Engineer: The target is peptide-methionine (R)-S-oxide reductase, and the binder is an 86-residue minibinder.

Target sequence: MTDTKTERQLTPEQYRVLRERGTERPGSSPLNHEKRPGEFECAGCGAELFDAHTKFESGTGWPSFWDTKPGAVTTTTDTSHGMVRTEFNCAKCGGHLGHVFNDGPGPTGLRYCTNGCALDFKPAAK

Starting design: DEEEEIEEMEELIQEFMELIEGEDDALYEFMANFAYAMRRRNRRLWVQYERNLKGILEFISEKDRELRRLLRREIRLLRRLIRRNR

A model of the two together, with the target as the first chain:
Amino acid sequence: MTDTKTERQLTPEQYRVLRERGTERPGSSPLNHEKRPGEFECAGCGAELFDAHTKFESGTGWPSFWDTKPGAVTTTTDTSHGMVRTEFNCAKCGGHLGHVFNDGPGPTGLRYCTNGCALDFKPAAK
Amino acid sequence: DEEEEIEEMEELIQEFMELIEGEDDALYEFMANFAYAMRRRNRRLWVQYERNLKGILEFISEKDRELRRLLRREIRLLRRLIRRNR
Repeated sequence: MTDTKTERQLTPEQYRVLRERGTERPGSSPLNHEKRPGEFECAGCGAELFDAHTKFESGTGWPSFWDTKPGAVTTTTDTSHGMVRTEFNCAKCGGHLGHVFNDGPGPTGLRYCTNGCALDFKPAAK
Repeated sequence: DEEEEIEEMEELIQEFMELIEGEDDALYEFMANFAYAMRRRNRRLWVQYERNLKGILEFISEKDRELRRLLRREIRLLRRLIRRNR
């Protein structure tokens, strides 16, 4: 156990995504098809990131959400690969989560395109 | 017409994605998200996508001739779509 703010035990792919800013292969996360009510947490630190009601099917191969929990993420400009995109990260641990776009279907107009392996799903308890 | 041009764009994007699948996950991610934007017809964002396509063209190797050919076709078609919707 690390001292405080304990980083969770990460698989190599989770580490590559959360800590090395990698992108998981499209379609690889079972969370693409997760539709139950509940909450998505950062796999790196357990912070609450998304309510399941904000999840929608984008057809991209990555889990997509139209809003976050308040204050759950930070954003930065990503200029890699010749592109300008908005990266978003877990506000608590800094882990890379994905990119956010202004083309979402919900009331926010946003689409958080998220690496599923960076998330842990907690279904709503009875 | 616009619907035919959007369908043509989606086909070009799919062709590009097939060439890079398993090779460049970040570029694949961008193209998948671009296809989403085209399906949603969120036209106000198309200028941003054109800028990113041009940036990618400057970024990738000049030796990737097929990828560059597809990218130029995507840029030309998107520019036409943008002009149609001004």

How does the binder sit?

Analyst: Its second helix lies across the target's Thr23, Trp62, Phe101 and Arg111, while its third reaches the target's His81 to Val84 stretch, Asn102 and Asp103. All structures and binding effects here are computed estimates, with no experimental test behind them. Each trial makes swaps in the baseline, the best binder so far.

Engineer: Take Y28F/A37V. The binder's Tyr28 rests on the target's Pro26 and Trp62, and Ala37 only grazes Asp103. What happens?

Analyst: The design ranks lower. Phe28 keeps both partners and Val37 meets Asp103, but the binder's Glu29 loses the target's Thr23. Either swap could be responsible.

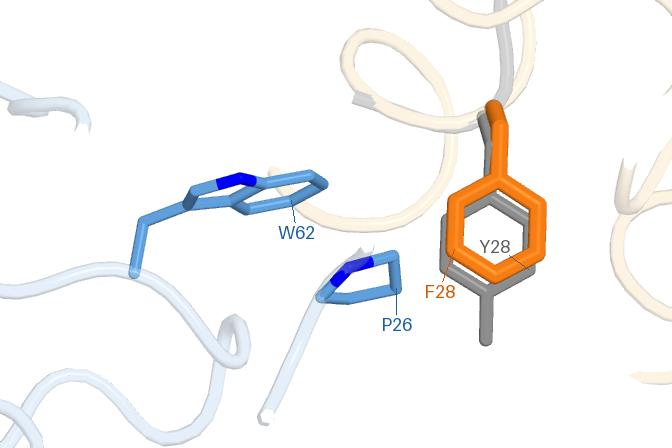
Y28F beside Pro26 and Trp62, with the old side chain gray, the new one orange and target residues blue. Dashes in these pictures mark polar contacts in a single prediction; only those that persist from model to model count as bonds in the text.

Engineer: What about E29M/Y49F? Glu29 touches the target's Trp62, hydrogen-bonds to Thr23 and His99, and forms a salt bridge with Arg85. Tyr49 hydrogen-bonds to the target's Asp103.

Analyst: The ranking hardly moves, so the baseline stays. Met29 lies against the target's Thr23, Trp62 and Cys113, and Phe49 against Phe101. New nonpolar contact may offset the lost polar bonds.

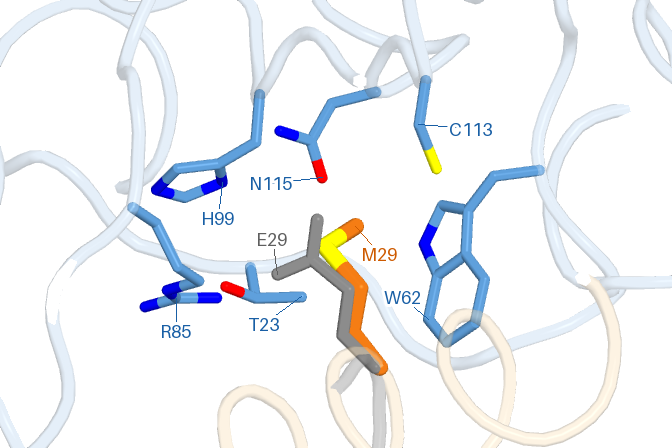
E29M among the target's Thr23, Trp62, Arg85, His99 and Cys113.

Engineer: And A26H/Y36L? Ala26 touches the target's His81, while Tyr36 spans Phe56, Ser58, Asp103 and Arg111.

Analyst: The modelled interaction gets weaker. His26 adds a hydrogen bond to the target's Arg85, but Leu36 scarcely reaches the surface, and the binder's Asn33, Arg39 and Arg40 lose contacts. Leucine probably cannot replace the broad ring, though the swaps aren't separated.

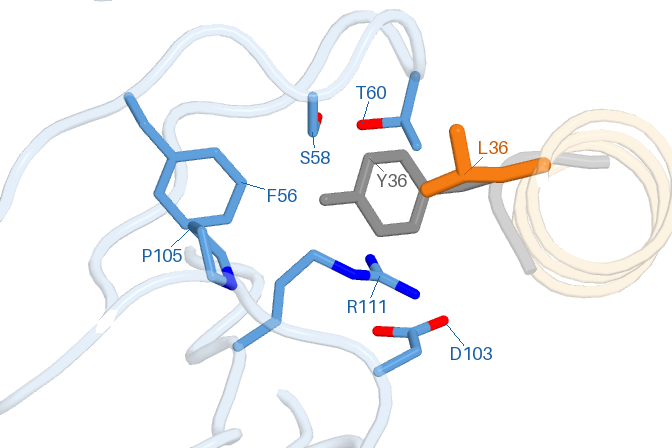
Y36L with the target's Phe56, Ser58, Asp103 and Arg111.

Engineer: The binder's Ile56 sits against the target's Met83. How does I56W do?

Analyst: It comes out behind in the prediction. Trp56 keeps Met83 and adds His81, while the binder's Phe59 loses the target's Gly82. The bulky ring may crowd that loop.

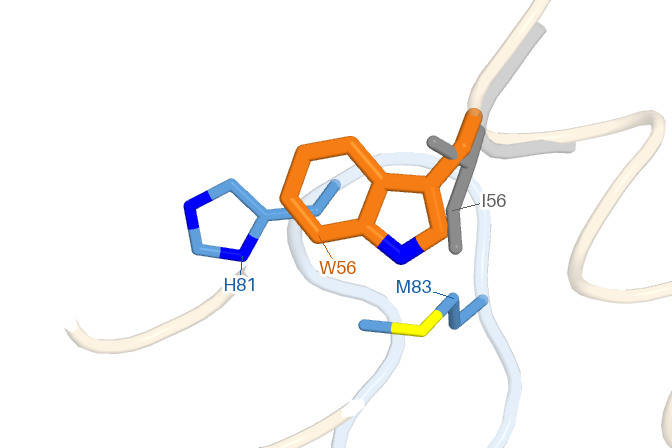
I56W near the target's His81 and Met83.

Engineer: Consider E29M/F30Y. Glu29 has its polar links to the target's Thr23, His99 and Arg85, and Phe30 touches Met83.

Analyst: This pair ranks higher and becomes the baseline. Met29 contacts the target's Thr23, Trp62 and Cys113, and Tyr30 reaches Arg85 as well as Met83. Methionine plausibly suits that partly nonpolar patch, with tyrosine covering the arginine that glutamate has left. Neither swap can take sole credit.

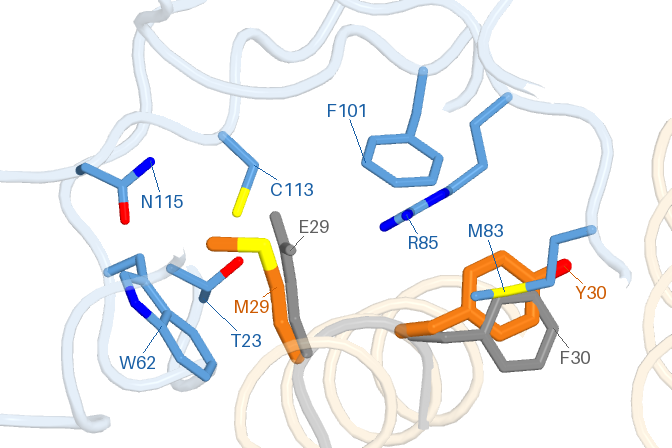
E29M/F30Y with the target's Thr23, Trp62, Met83, Arg85 and Cys113.

Engineer: The binder's Asn33 lies against the target's Phe101 and Arg111, hydrogen-bonding to the latter. What does N33H do?

Analyst: The modelled interaction gets much weaker. His33 keeps those contacts and adds the target's Cys113, so the contacts don't explain the drop. Perhaps the ring fits poorly where a small amide sits comfortably.

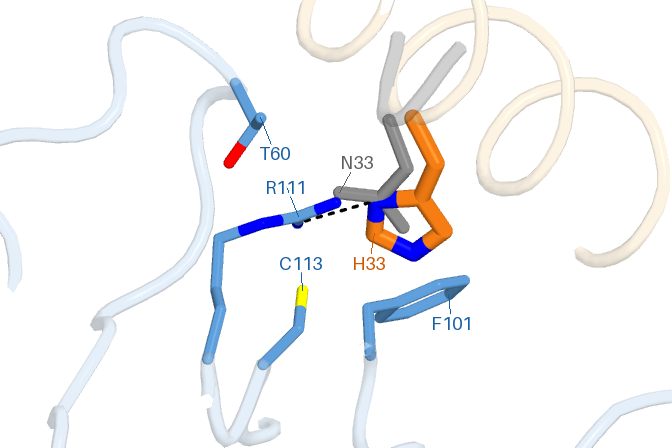
N33H beside the target's Phe101, Arg111 and Cys113.

Engineer: How about A26D, where the alanine touches only the target's His81?

Analyst: It comes out ahead in the prediction and is carried forward. Asp26 hydrogen-bonds to the target's Thr23 and His81 and forms a salt bridge with Arg85, while the binder's Asp24 also engages His81. The likely gain is a negative partner for Arg85, which lost one when Glu29 went.

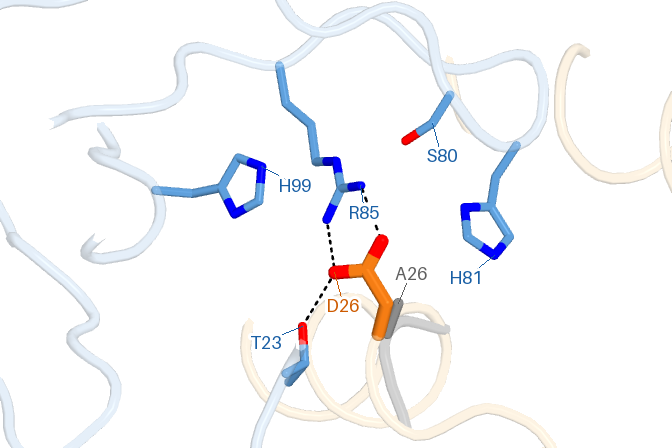
A26D with the target's Thr23, His81 and Arg85.

Engineer: With Asp26 in place, Asn33 touches the target's Phe101, Arg111 and Cys113. How does N33H fare here?

Analyst: It ranks far lower. His33 adds the target's Thr60 and keeps the hydrogen bond to Arg111, while the binder's Arg40 loses the target's Pro105. Touching more residues need not mean fitting better.

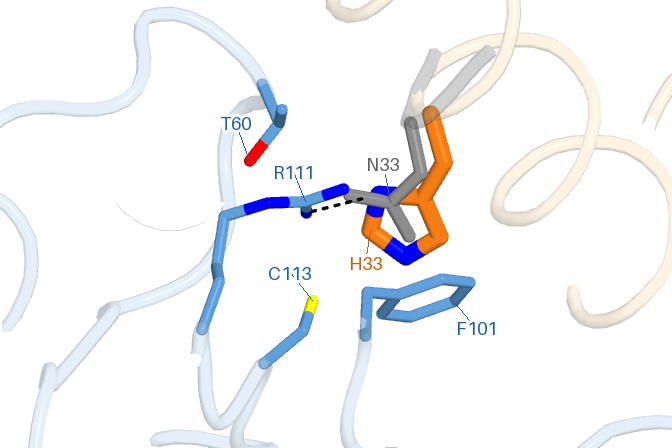
N33H among the target's Thr60, Phe101, Arg111 and Cys113.

Engineer: What of N33H/F59Y? Asn33 has those same partners, and Phe59 leans on the target's His81.

Analyst: The pair falls far behind in the prediction. His33 again adds Thr60, Tyr59 stays on His81, and the binder's Asp24 sits less closely against His81. N33H is the likely cause, since it produces a large drop alone.

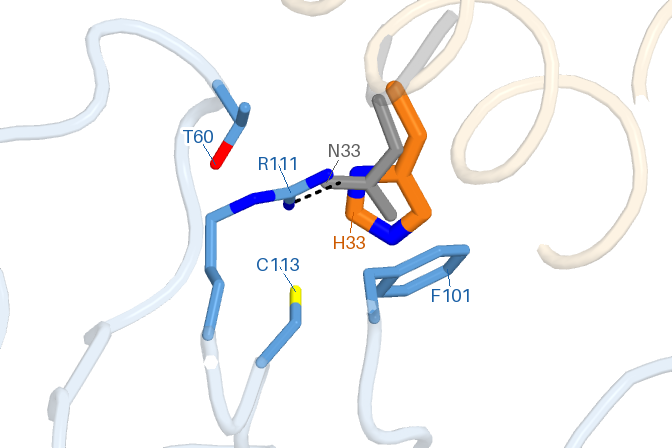
N33H with the target's Thr60, Phe101 and Arg111.

Engineer: Take M29W/F59Y. Met29 contacts the target's Thr23, Trp62 and Cys113, and Phe59 contacts His81.

Analyst: It ranks about level, and neither swap is kept. Trp29 additionally reaches the target's Gly98, Thr114 and Asn115 and hydrogen-bonds to His99. Tyr59 hydrogen-bonds to His81, but the binder's Asp24 lets go of that residue. There seems to be room for a large ring at 29, with no net benefit in this pairing.

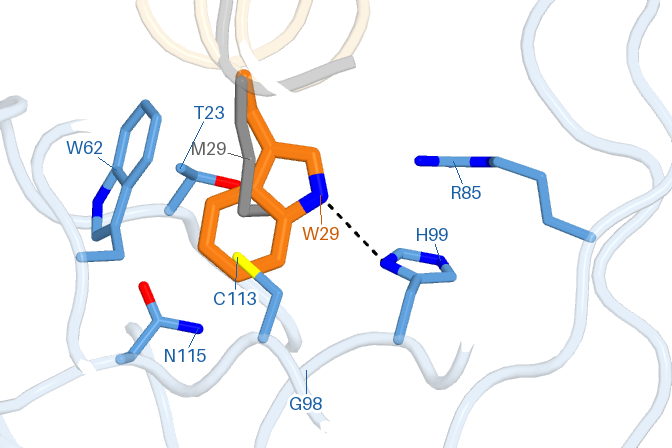
M29W among the target's Thr23, Trp62, Gly98, His99, Cys113 and Asn115.

Engineer: And F59Y alone, where the phenylalanine meets the target's His81?

Analyst: The modelled interaction is essentially unchanged. Tyr59 touches His81 without a hydrogen bond here, so the hydroxyl appears to add little.

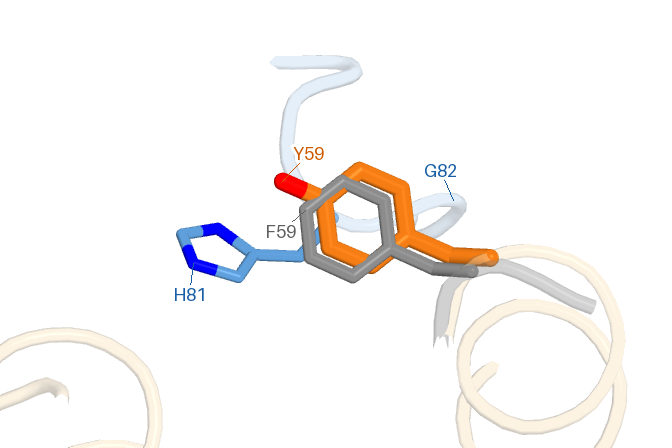
F59Y near the target's His81 and Gly82.

Engineer: F59A removes the ring that touches the target's His81. What follows?

Analyst: The design ranks about the same, and Phe59 stays. Ala59 only brushes the target's His81 and Gly82, which suggests the ring contributes little to predicted binding.

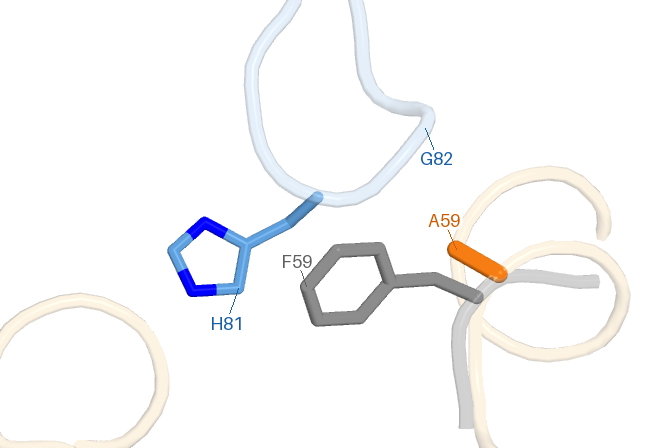
F59A beside the target's His81 and Gly82.

Engineer: Y28A removes the ring that touches the target's Pro26 and Trp62. What follows there?

Analyst: The modelled interaction gets stronger, giving a new baseline. Ala28 hardly reaches Trp62, but the binder's Glu21 now meets Pro26 and its Ala32 meets Trp62. Removing the ring may let these neighbours settle closer, something the phenylalanine tried earlier would not allow.

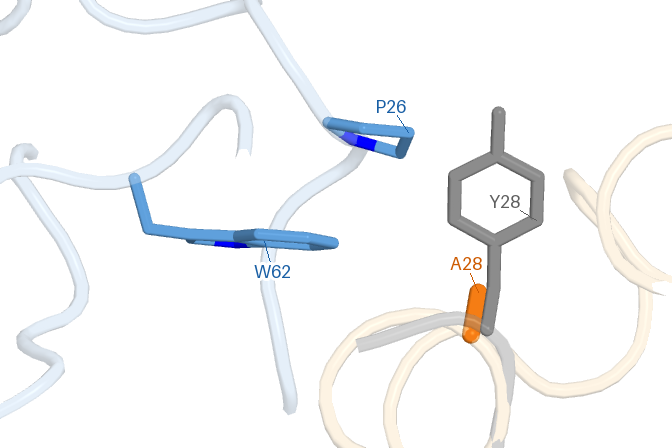
Y28A with the target's Pro26 and Trp62.

Engineer: On this baseline, how does N33H/F59Y do? Asn33 still contacts the target's Phe101, Arg111 and Cys113, and Phe59 contacts His81.

Analyst: It ranks much lower. Both new residues keep the old partners, so the contacts offer no explanation. F59Y alone made little difference earlier, which points to the histidine.

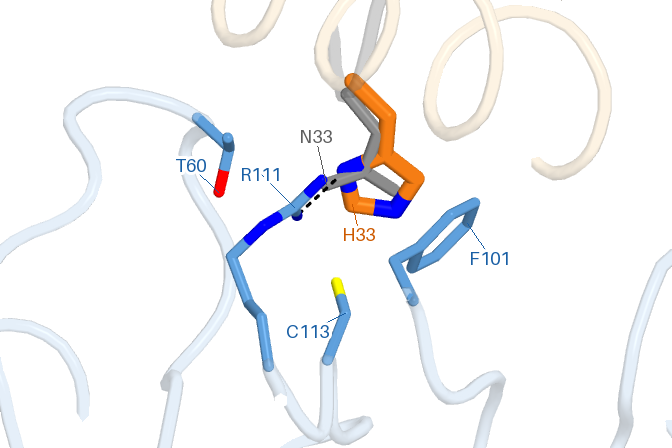
N33H near the target's Phe101, Arg111 and Cys113.

Engineer: And N33H by itself, replacing that same asparagine and its hydrogen bond to the target's Arg111?

Analyst: The prediction puts it far behind. The bond and the other contacts survive, so the trouble may be histidine's shape or bonding geometry. The drop does not need Tyr59.

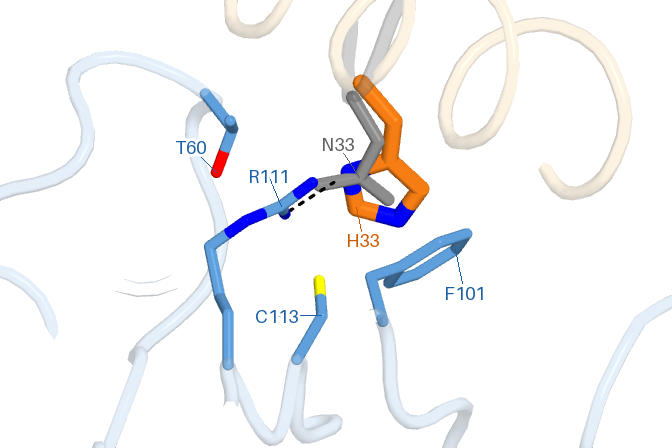
N33H against the target's Thr60, Phe101, Arg111 and Cys113.

Engineer: The binder's Leu27 now touches the target's His81. What about L27I?

Analyst: The ranking holds roughly steady, so leucine stays. Ile27 keeps His81. The binder's Asp26 moves away from the like charge of the target's Asp78, but its Asp24 and Leu45 each lose a contact. These shifts may cancel.

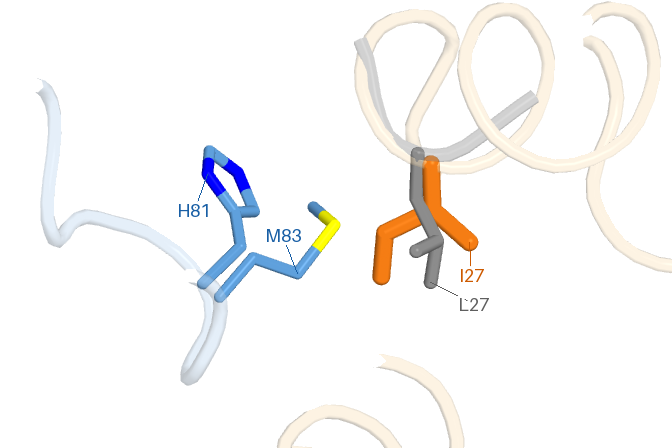
L27I beside the target's His81 and Met83.

Engineer: Consider N33H/L45I. Asn33 contacts the target's Phe101, Arg111 and Cys113, and Leu45 lies on Asn102 and Asp103.

Analyst: The modelled interaction gets weaker. His33 loses the hydrogen bond to Arg111, and Ile45 keeps only Asp103. The binder's Arg40 gains a bond to the target's backbone, while its Arg39 loses one. Histidine probably contributes to the drop, and isoleucine's own effect is unresolved.

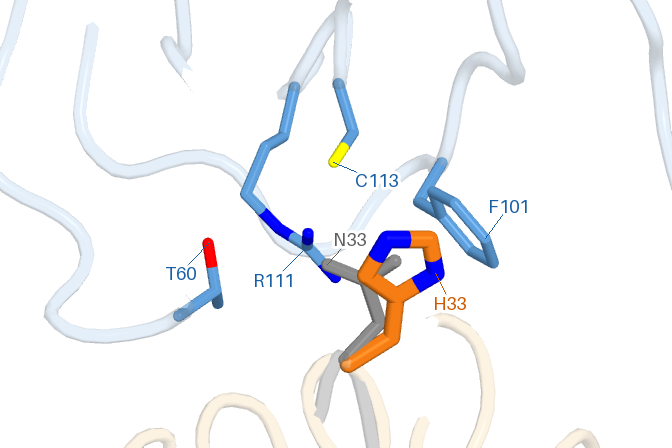
N33H with the target's Phe101, Arg111 and Cys113.

Engineer: Which design is best overall?

Analyst: The one carrying A26D/Y28A/E29M/F30Y. It ranks far higher than the start, and its interface is predicted with confidence.

Final design: DEEEEIEEMEELIQEFMELIEGEDDDLAMYMANFAYAMRRRNRRLWVQYERNLKGILEFISEKDRELRRLLRREIRLLRRLIRRNR

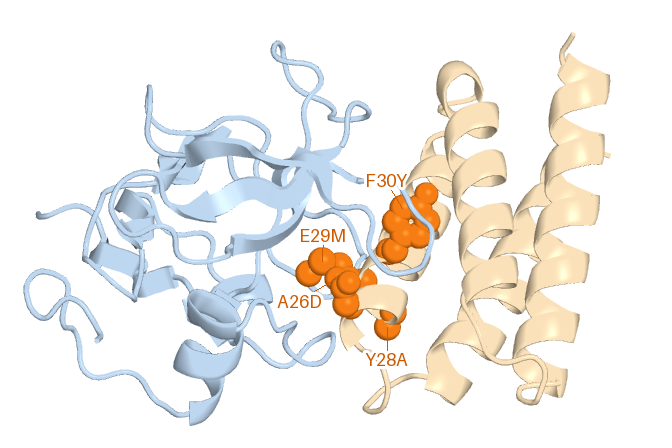
The whole final complex, with the target pale blue, the binder pale orange and side chains that differ from the start as orange spheres.

Engineer: What does this target want from a binder?

Analyst: The predictions favor a second helix with closely matched side chains. At binder position 26, that means a short acid for the target's Arg85, Thr23 and His81, despite nearby Asp78. At 28, small alanine does better than tyrosine beside the target's Pro26 and Trp62. Methionine at 29 and tyrosine at 30 are favored as a pair, covering the target's Trp62, Cys113, Met83 and Arg85.

They also favor keeping the small amide of Asn33 against the target's Phe101 and Arg111, and probably the broad ring of Tyr36 over Phe56 and Asp103, although its replacement comes only in a pair. On the third helix, Ile56 suits the target's Met83, while position 59 tolerates either a ring or alanine.

The clearest thing to avoid is histidine at 33, which ranks lower in every setting tried, followed by tryptophan at 56. Extra contacts alone are a poor guide to predicted binding on this surface.